# Side-chain replacements in a minibinder against bacterial dUTP diphosphatase

Target, bacterial dUTP diphosphatase: MNKIAQFEKVSYEEFYKDWLKTFPNGTRDIAEIYNAIKLPRRATKGSAGYDFYTPIDLKLAPQETVLIPTGIRVKMEEDYVLMLFPRSGLGFKYRLQMNNTVGIIDSDYYHADNEGHIFCKLTNDTNENKTVEIANGQGMLQGIFVSFGITVDDEVGAVRTGGFGSTTK

Starting binder: GEEELKREAREVIEEANSMVRSSDNVIFNEKHQAMLERIISMLMRVVSYIRRTGSNDEELIDLALKLALLLELYLYLRRKEERRRQ

This is the structural model for those sequences.
């Protein structure tokens, strides 16, 4: 089994900025939330999915949408993509949906201006009037790494520069 | 000069973040205490420079903000560890 990726937290300043933007009226201690972030892990040796944990208690009423800055970024080999889904069972039990159906995290997102900060946007799309509750530290998403191919005539010209922060001058 | 000050601040910020971003539930120790002291020193130097020169450089102001946020984080971590030991 190939080891092709590494999860880490974004910088505290990136998390702080994104958290405040997402929750401008929040009163929570952002340092406490940041320190509570758990790096994604597989539940068992046989699981393909990496659990992404909520750093806060979530309670979504029917039709309610939440946006959560996860605090997580991923560095991965360029022929892999990270696909994000609601955590196993949450979609089945509660019709908990990601607003873009499946999250697609490209390998070059790690270098984005926001440091590759992964956001979770979920809607409780229940037709049974159920409330979804996810306790702090429990899984809200799962991520699966998938290898992919490109077309034989692929001509994307941009070449990624070397390591992070380096430039050719 | 201003450019060297920015470079030094960026280095402190990167080192401070590297100590906290790769692990769960950071346990504050002597290495973090040393980093906390470096954060304070660097922040004081940046603020003193801005006050002395009247600089309006956007990056320098942004670096000061980042240092202040890291100071807040490191003080939180120290307080948490002190409570745990009691």
């Amino acid at each position: 089994m190939n080891k092709i990726a590494q999860f880490e937290k974004v910088s505290y300043e990136e998390f702080y900025k994104d958290w405040l933007k997402t929750f401008p009226n929040g009163t929570r201690d952002i340092a406490e939330i940041y320190n509570a972030i758990k790096l994604p892990r597989r539940a068992t040796k046989g699981s393909a999915g990496y659990d992404f944990y909520t750093p806060i208690d979530l309670k979504l009423a029917p039709q309610e949408t939440v946006l959560i800055p996860t605090g997580i970024r991923v560095k991965m080999e360029e022929d892999y993509v990270l696909m994000l889904f609601p955590r196993s069972g949450l979609g089945f039990k509660y019709r908990l949906q990601m607003n873009n159906t499946v999250g697609i995290i490209d390998s070059d997102y790690y270098h984005a201006d926001n440091e590759g900060h992964i956001f979770c946007k979920l809607t409780n799309d229940t037709n049974e009037n159920k409330t979804v509750e996810i306790a702090n530290g429990q899984g809200m998403l799962q991520g699966i790494f998938v290898s992919f191919g490109i077309t034989v005539d692929d001509e994307v010209g941009a070449v990624r520069t070397g390591g992070f922060g380096s430039t050719t001058k | 000069g201003e450019e060297e000050l920015k470079r030094e601040a960026r280095e402190v910020i990167e080192e401070a973040n590297s100590m906290v971003r790769s692990s769960d539930n950071v346990i504050f120790n002597e290495k973090h205490q040393a980093m906390l002291e470096r954060i304070i020193s660097m922040l004081m130097r940046v603020v003193s420079y801005i006050r002395r020169t009247g600089s309006n450089d956007e990056e320098l102001i942004d670096l000061a903000l980042k240092l202040a946020l890291l100071l807040e984080l490191y003080l939180y971590l120290r307080r948490k560890e002190e409570r745990r030991r009691q």

All structures and binding outcomes here are computational predictions, and none has been measured.

## L77H

The L77H variant is less likely to bind, by the model. Binder L77, on helix 3, rests against target N35, as does the more polar histidine. Farther away, backbone hydrogen bonds from binder V20, R21 and S23 to target K9 give way to one from S22, which may explain the decline. The starting sequence remains the working design.

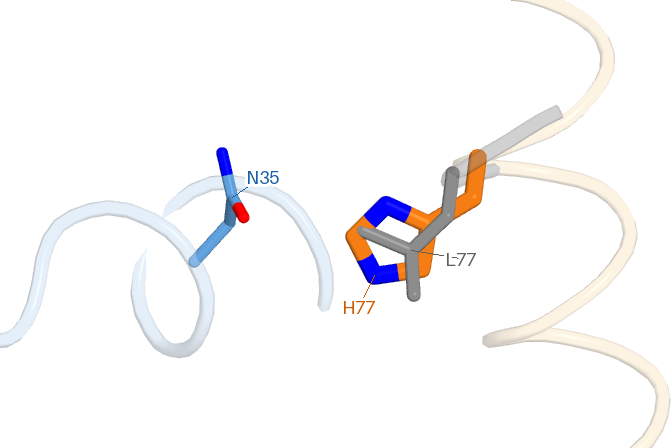
L77H beside target N35, with the old side chain gray, the new one orange and the target blue. Only one of the repeated predictions is pictured each time, with dashes for its possible hydrogen bonds; the description keeps to bonds found in a majority of the models.

## V20L, L70F and L73E

The predicted effect of these replacements is strongly negative, and the model cannot place the variant reliably. Originally, the binder's V20 backbone bonds to target K9, L70 grazes target Y12, and L73 sits against target Y12, A31 and Y34. A charged glutamate plausibly suits that largely nonpolar patch poorly, though its effect is not isolated.

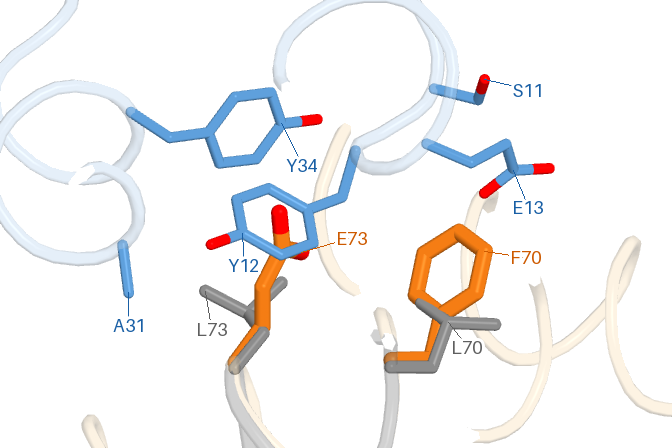
L73E and L70F laid onto the working design's pose, near target S11, Y12, E13, A31 and Y34.

## L69W

With L69W, binding is far less likely, by the model. The binder's helix 3 leucine lies against target Y12, E13 and Y16; tryptophan keeps these neighbors and also reaches K17. Its large, rigid ring may fit poorly between the helices despite the added contact.

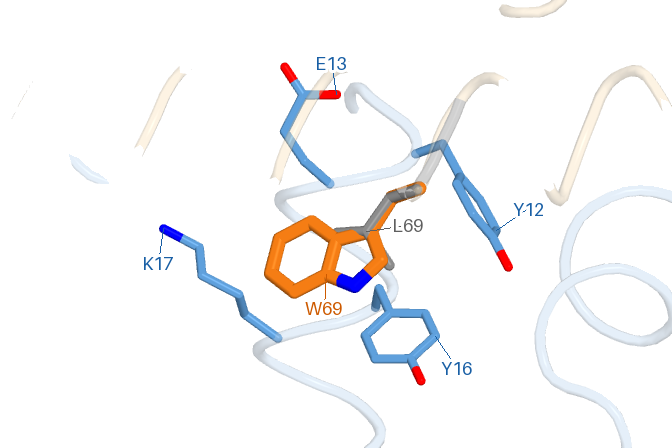
L69W with target Y12, E13, Y16 and K17.

## S23I, L69H and Y76L

This combination has a large negative predicted effect and yields no dependable bound arrangement. In the working design, the S23 backbone bonds to target K9, L69 meets target Y12, E13 and Y16, and Y76 covers target A31, E32 and N35. Added polarity at 69, a lost ring at 76 or a branched loop residue at 23 could each contribute.

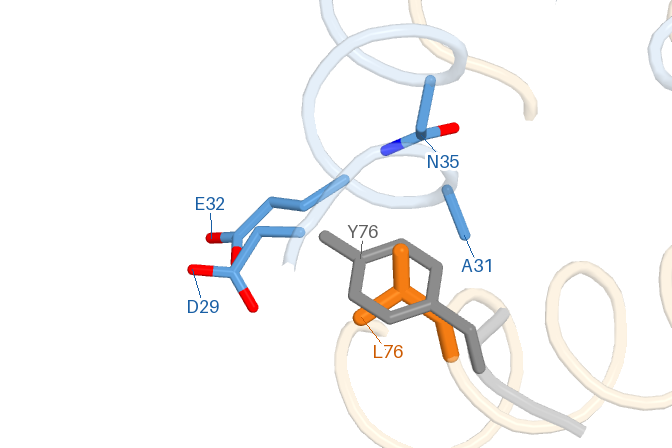
Y76L with target D29, A31, E32 and N35.

## R21L, D24L and L77M

The model rates this variant much less likely to bind. In the binder loop, the new leucines still touch target K9 and K38, but position 21 loses its backbone pairing with K9, and position 24 loses a hydrogen bond to target L39 and a salt bridge to R41. Binder M77 only brushes target N35, and binder N17 and S23 also lose bonds. Nonpolar contact may substitute poorly for this polar network.

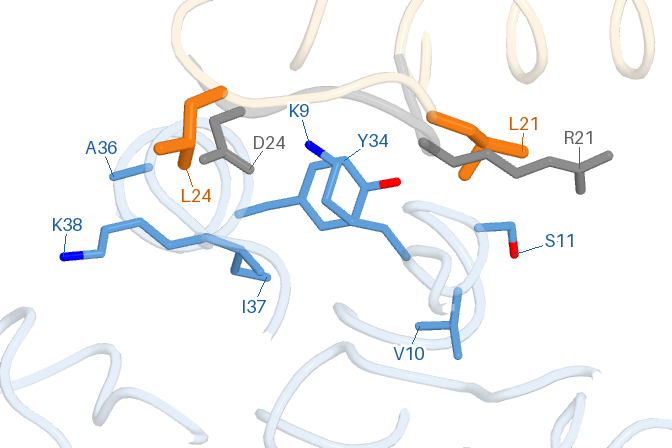
R21L and D24L among target residues including K9, V10, I37 and K38.

## L73V

The predicted effect of L73V is sharply negative, and the variant's position on the target becomes uncertain. Valine is nonpolar like leucine, but shorter and less suited to a helix, so it may fail to fill the space against target Y12, A31 and Y34.

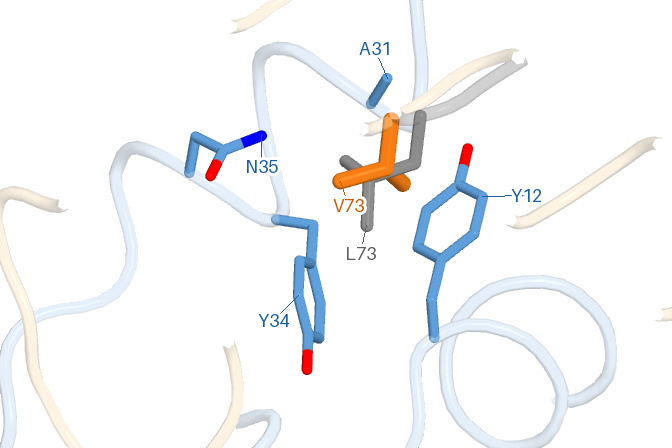
L73V with target Y12, A31, Y34 and N35.

## N25F, E72H and L77E

Together these replacements have a strongly negative predicted effect. Binder N25 forms a hydrogen bond with target N35, whereas phenylalanine finds no lasting partner. On helix 3, H72 keeps the bond to target Y12 and adds one to D29, while E77 bonds to target N35. These gains may be outweighed by changes in and near the loop, where binder N17 and V20 also lose hydrogen bonds.

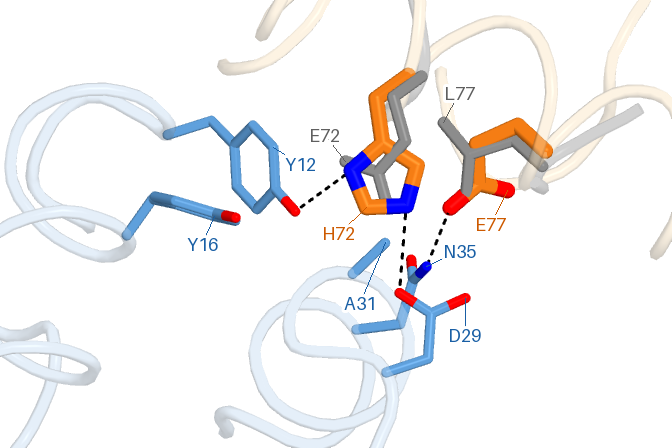
E72H and L77E with target Y12, Y16, D29, A31 and N35.

## I13E

The predicted effect of I13E is neutral. The isoleucine on binder helix 1 only skims target E13, and the new glutamate makes no persistent contact, suggesting a peripheral position. The replacement is not retained.

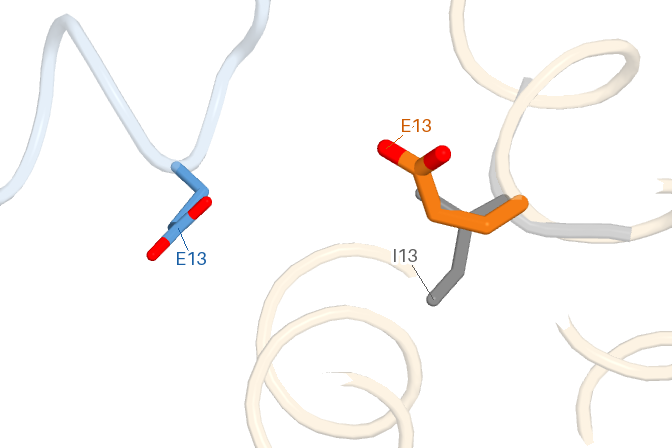
Binder I13E beside target E13.

## L73F

The L73F variant is more likely to bind, by the model. Phenylalanine keeps leucine's contacts with target Y12, A31 and Y34 and extends to N35. An aromatic ring probably fills this tyrosine-lined patch better, enough to offset the loss of binder V20's bond to target K9 and binder D24's links to target L39 and R41. L73F enters the working design.

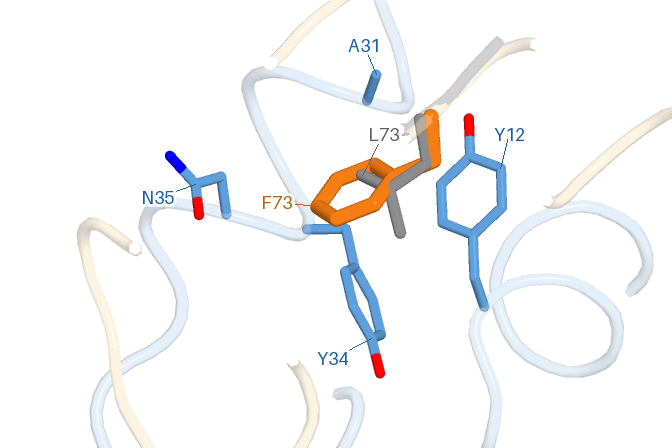
L73F with target Y12, A31, Y34 and N35.

## I13F, N25S and L69I

Binding becomes far less likely, by the model. Binder F13 has no stable partner, and S25 loses the backbone pairing with target N35. Binder I69 retains leucine's neighbors, but N17 and R21 lose hydrogen bonds to the target. Isoleucine's different branching or the loosened loop could be shifting the binder.

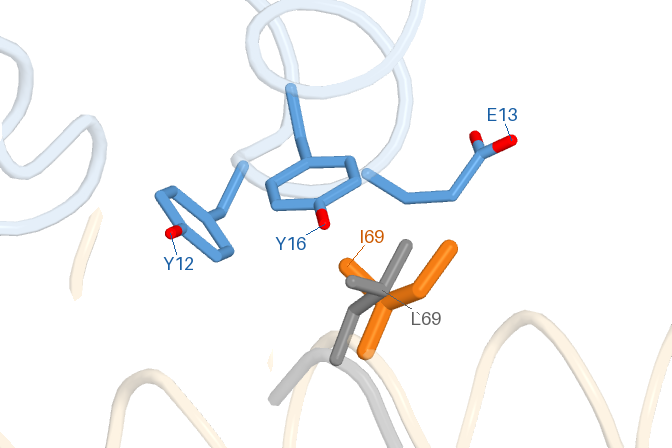
L69I with target Y12, E13 and Y16.

## V26P

V26P has a large negative predicted effect. The backbone of binder V26, in the loop, bonds to target N35; proline loses that bond and only grazes target K9 and N35. Its lack of an amide hydrogen and its rigid ring are likely causes. Binder N25 also loses its pairing with N35, although D24 regains its links to target L39 and R41.

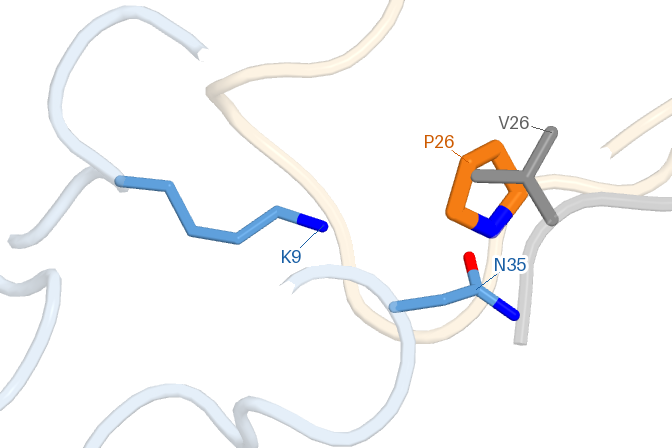
V26P with target K9 and N35.

## S22Y

For S22Y, the predicted effect is positive. The binder's loop serine scarcely reaches target L39, whereas tyrosine lies against E8 on a target strand and hydrogen bonds to it. Binder R21 also settles against E8. The larger side chain appears to broaden the loop's hold on this strand, and S22Y joins L73F in the working design.

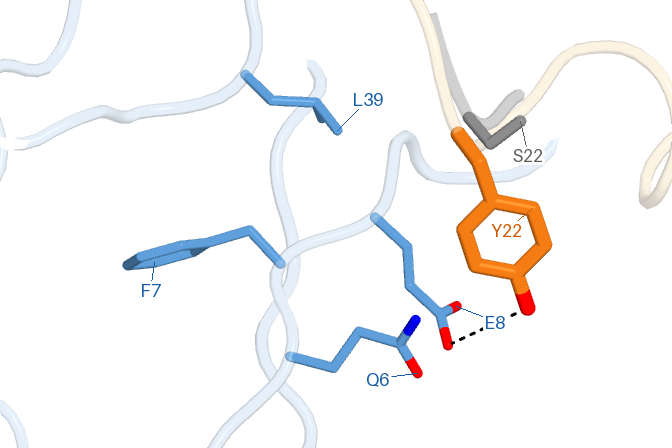
S22Y with target Q6, F7, E8 and L39.

## D24I, E72Q and F73Y

This variant is much less likely to bind, by the model. Binder I24 adds contact with target A36, Q72 keeps the bond to target Y12 while removing a like charge near D29, and Y73 adds a bond to target N35. These contacts do not explain the decline, though burying a hydroxyl at 73 could be costly.

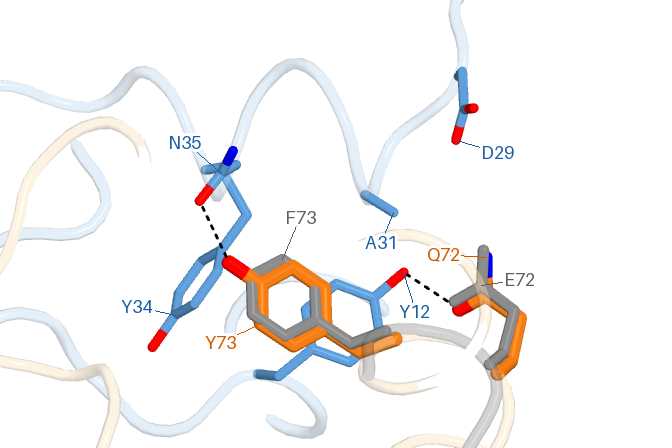
F73Y and E72Q with target Y12, D29, A31, Y34 and N35.

## S23G, V26S and L69M

The model gives this set a strongly negative effect. All three positions keep their target partners, but binder N17 loses its bonds to target Y12 and E13, and binder E72 its bond to Y12. A more flexible loop or an altered fit at 69 may be responsible.

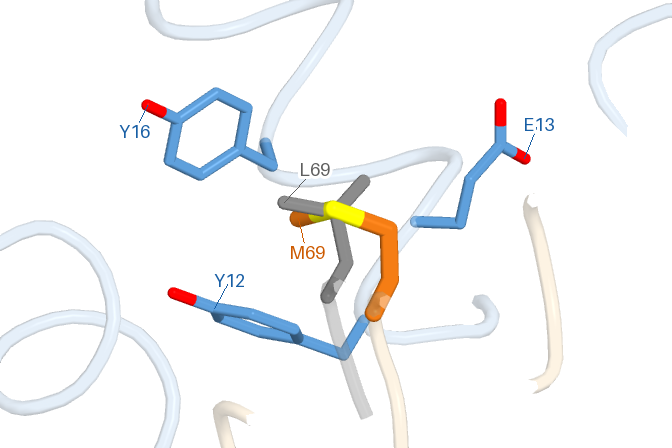
L69M with target Y12, E13 and Y16.

## R21Y, Y22E and L69E

These replacements make binding far less likely, by the model, and no reliable complex emerges. In the working design, R21 forms a salt bridge with target E8, Y22 bonds to E8, and L69 rests beside target E13. Removing the arginine and placing glutamates near both acidic residues plausibly turns attraction into repulsion.

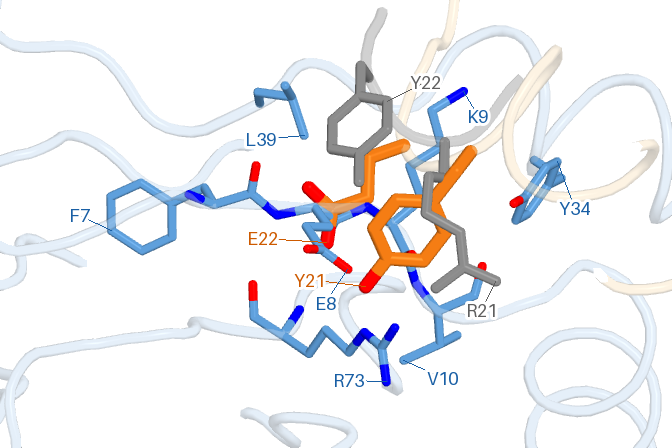
R21Y and Y22E laid onto the working design's pose, near target residues including F7, E8, K9 and R73.

## N56K, A68P and L71A

The combined predicted effect is positive, and all three replacements are retained. Neither binder loop position 56 nor helix 3 positions 68 and 71 touch the target consistently, before or after. Binder E72 is no longer close to the like charge of target D29, but it loses its bond to target Y12, and binder Y22 loses its bond to target E8. The contacts do not clearly explain the gain, and no single replacement can be credited.

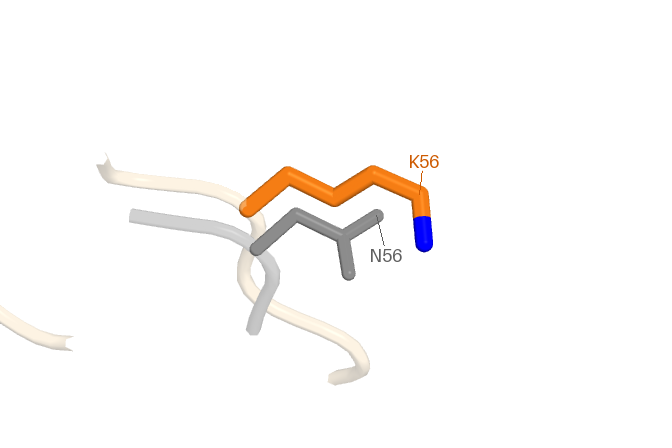
N56K, with no target residue close enough to be drawn.

## The final design and what the predictions favor

The best design carries S22Y, N56K, A68P, L71A and L73F. By the model, it is far more likely to bind than the starting binder, and its interface is confidently predicted.

Final binder: GEEELKREAREVIEEANSMVRYSDNVIFNEKHQAMLERIISMLMRVVSYIRRTGSKDEELIDLALKLPLLAEFYLYLRRKEERRRQ

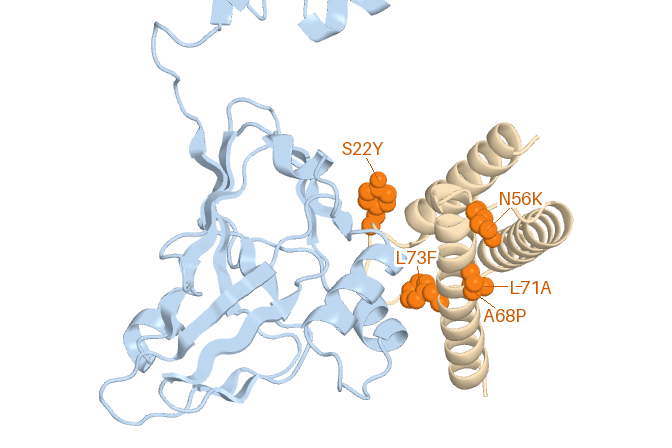
The final complex, with the target pale blue, the binder pale orange and the replaced side chains as orange spheres.

The predictions favor a binder that lays a nonpolar helix face against the target's helices. On helix 3, this means leucine at 69 against target Y12, E13 and Y16, and phenylalanine at 73 against target Y12, A31, Y34 and N35. Binder Y76 covers target A31, E32 and N35, though it is never varied alone. Tryptophan at 69 and valine at 73 are strongly disfavored; other replacements at these positions, including polar and charged ones, fare badly in combinations.

The predictions also favor a loop whose backbone bonds to target K9, through positions 21 and 23, and to target N35, through 25 and 26, so proline at 26 is best avoided. Tyrosine at 22 suits target E8, with binder R21 supplying a salt bridge, while binder N17 bonds to target Y12 and E13. Added contacts that come at the expense of this network are generally disfavored.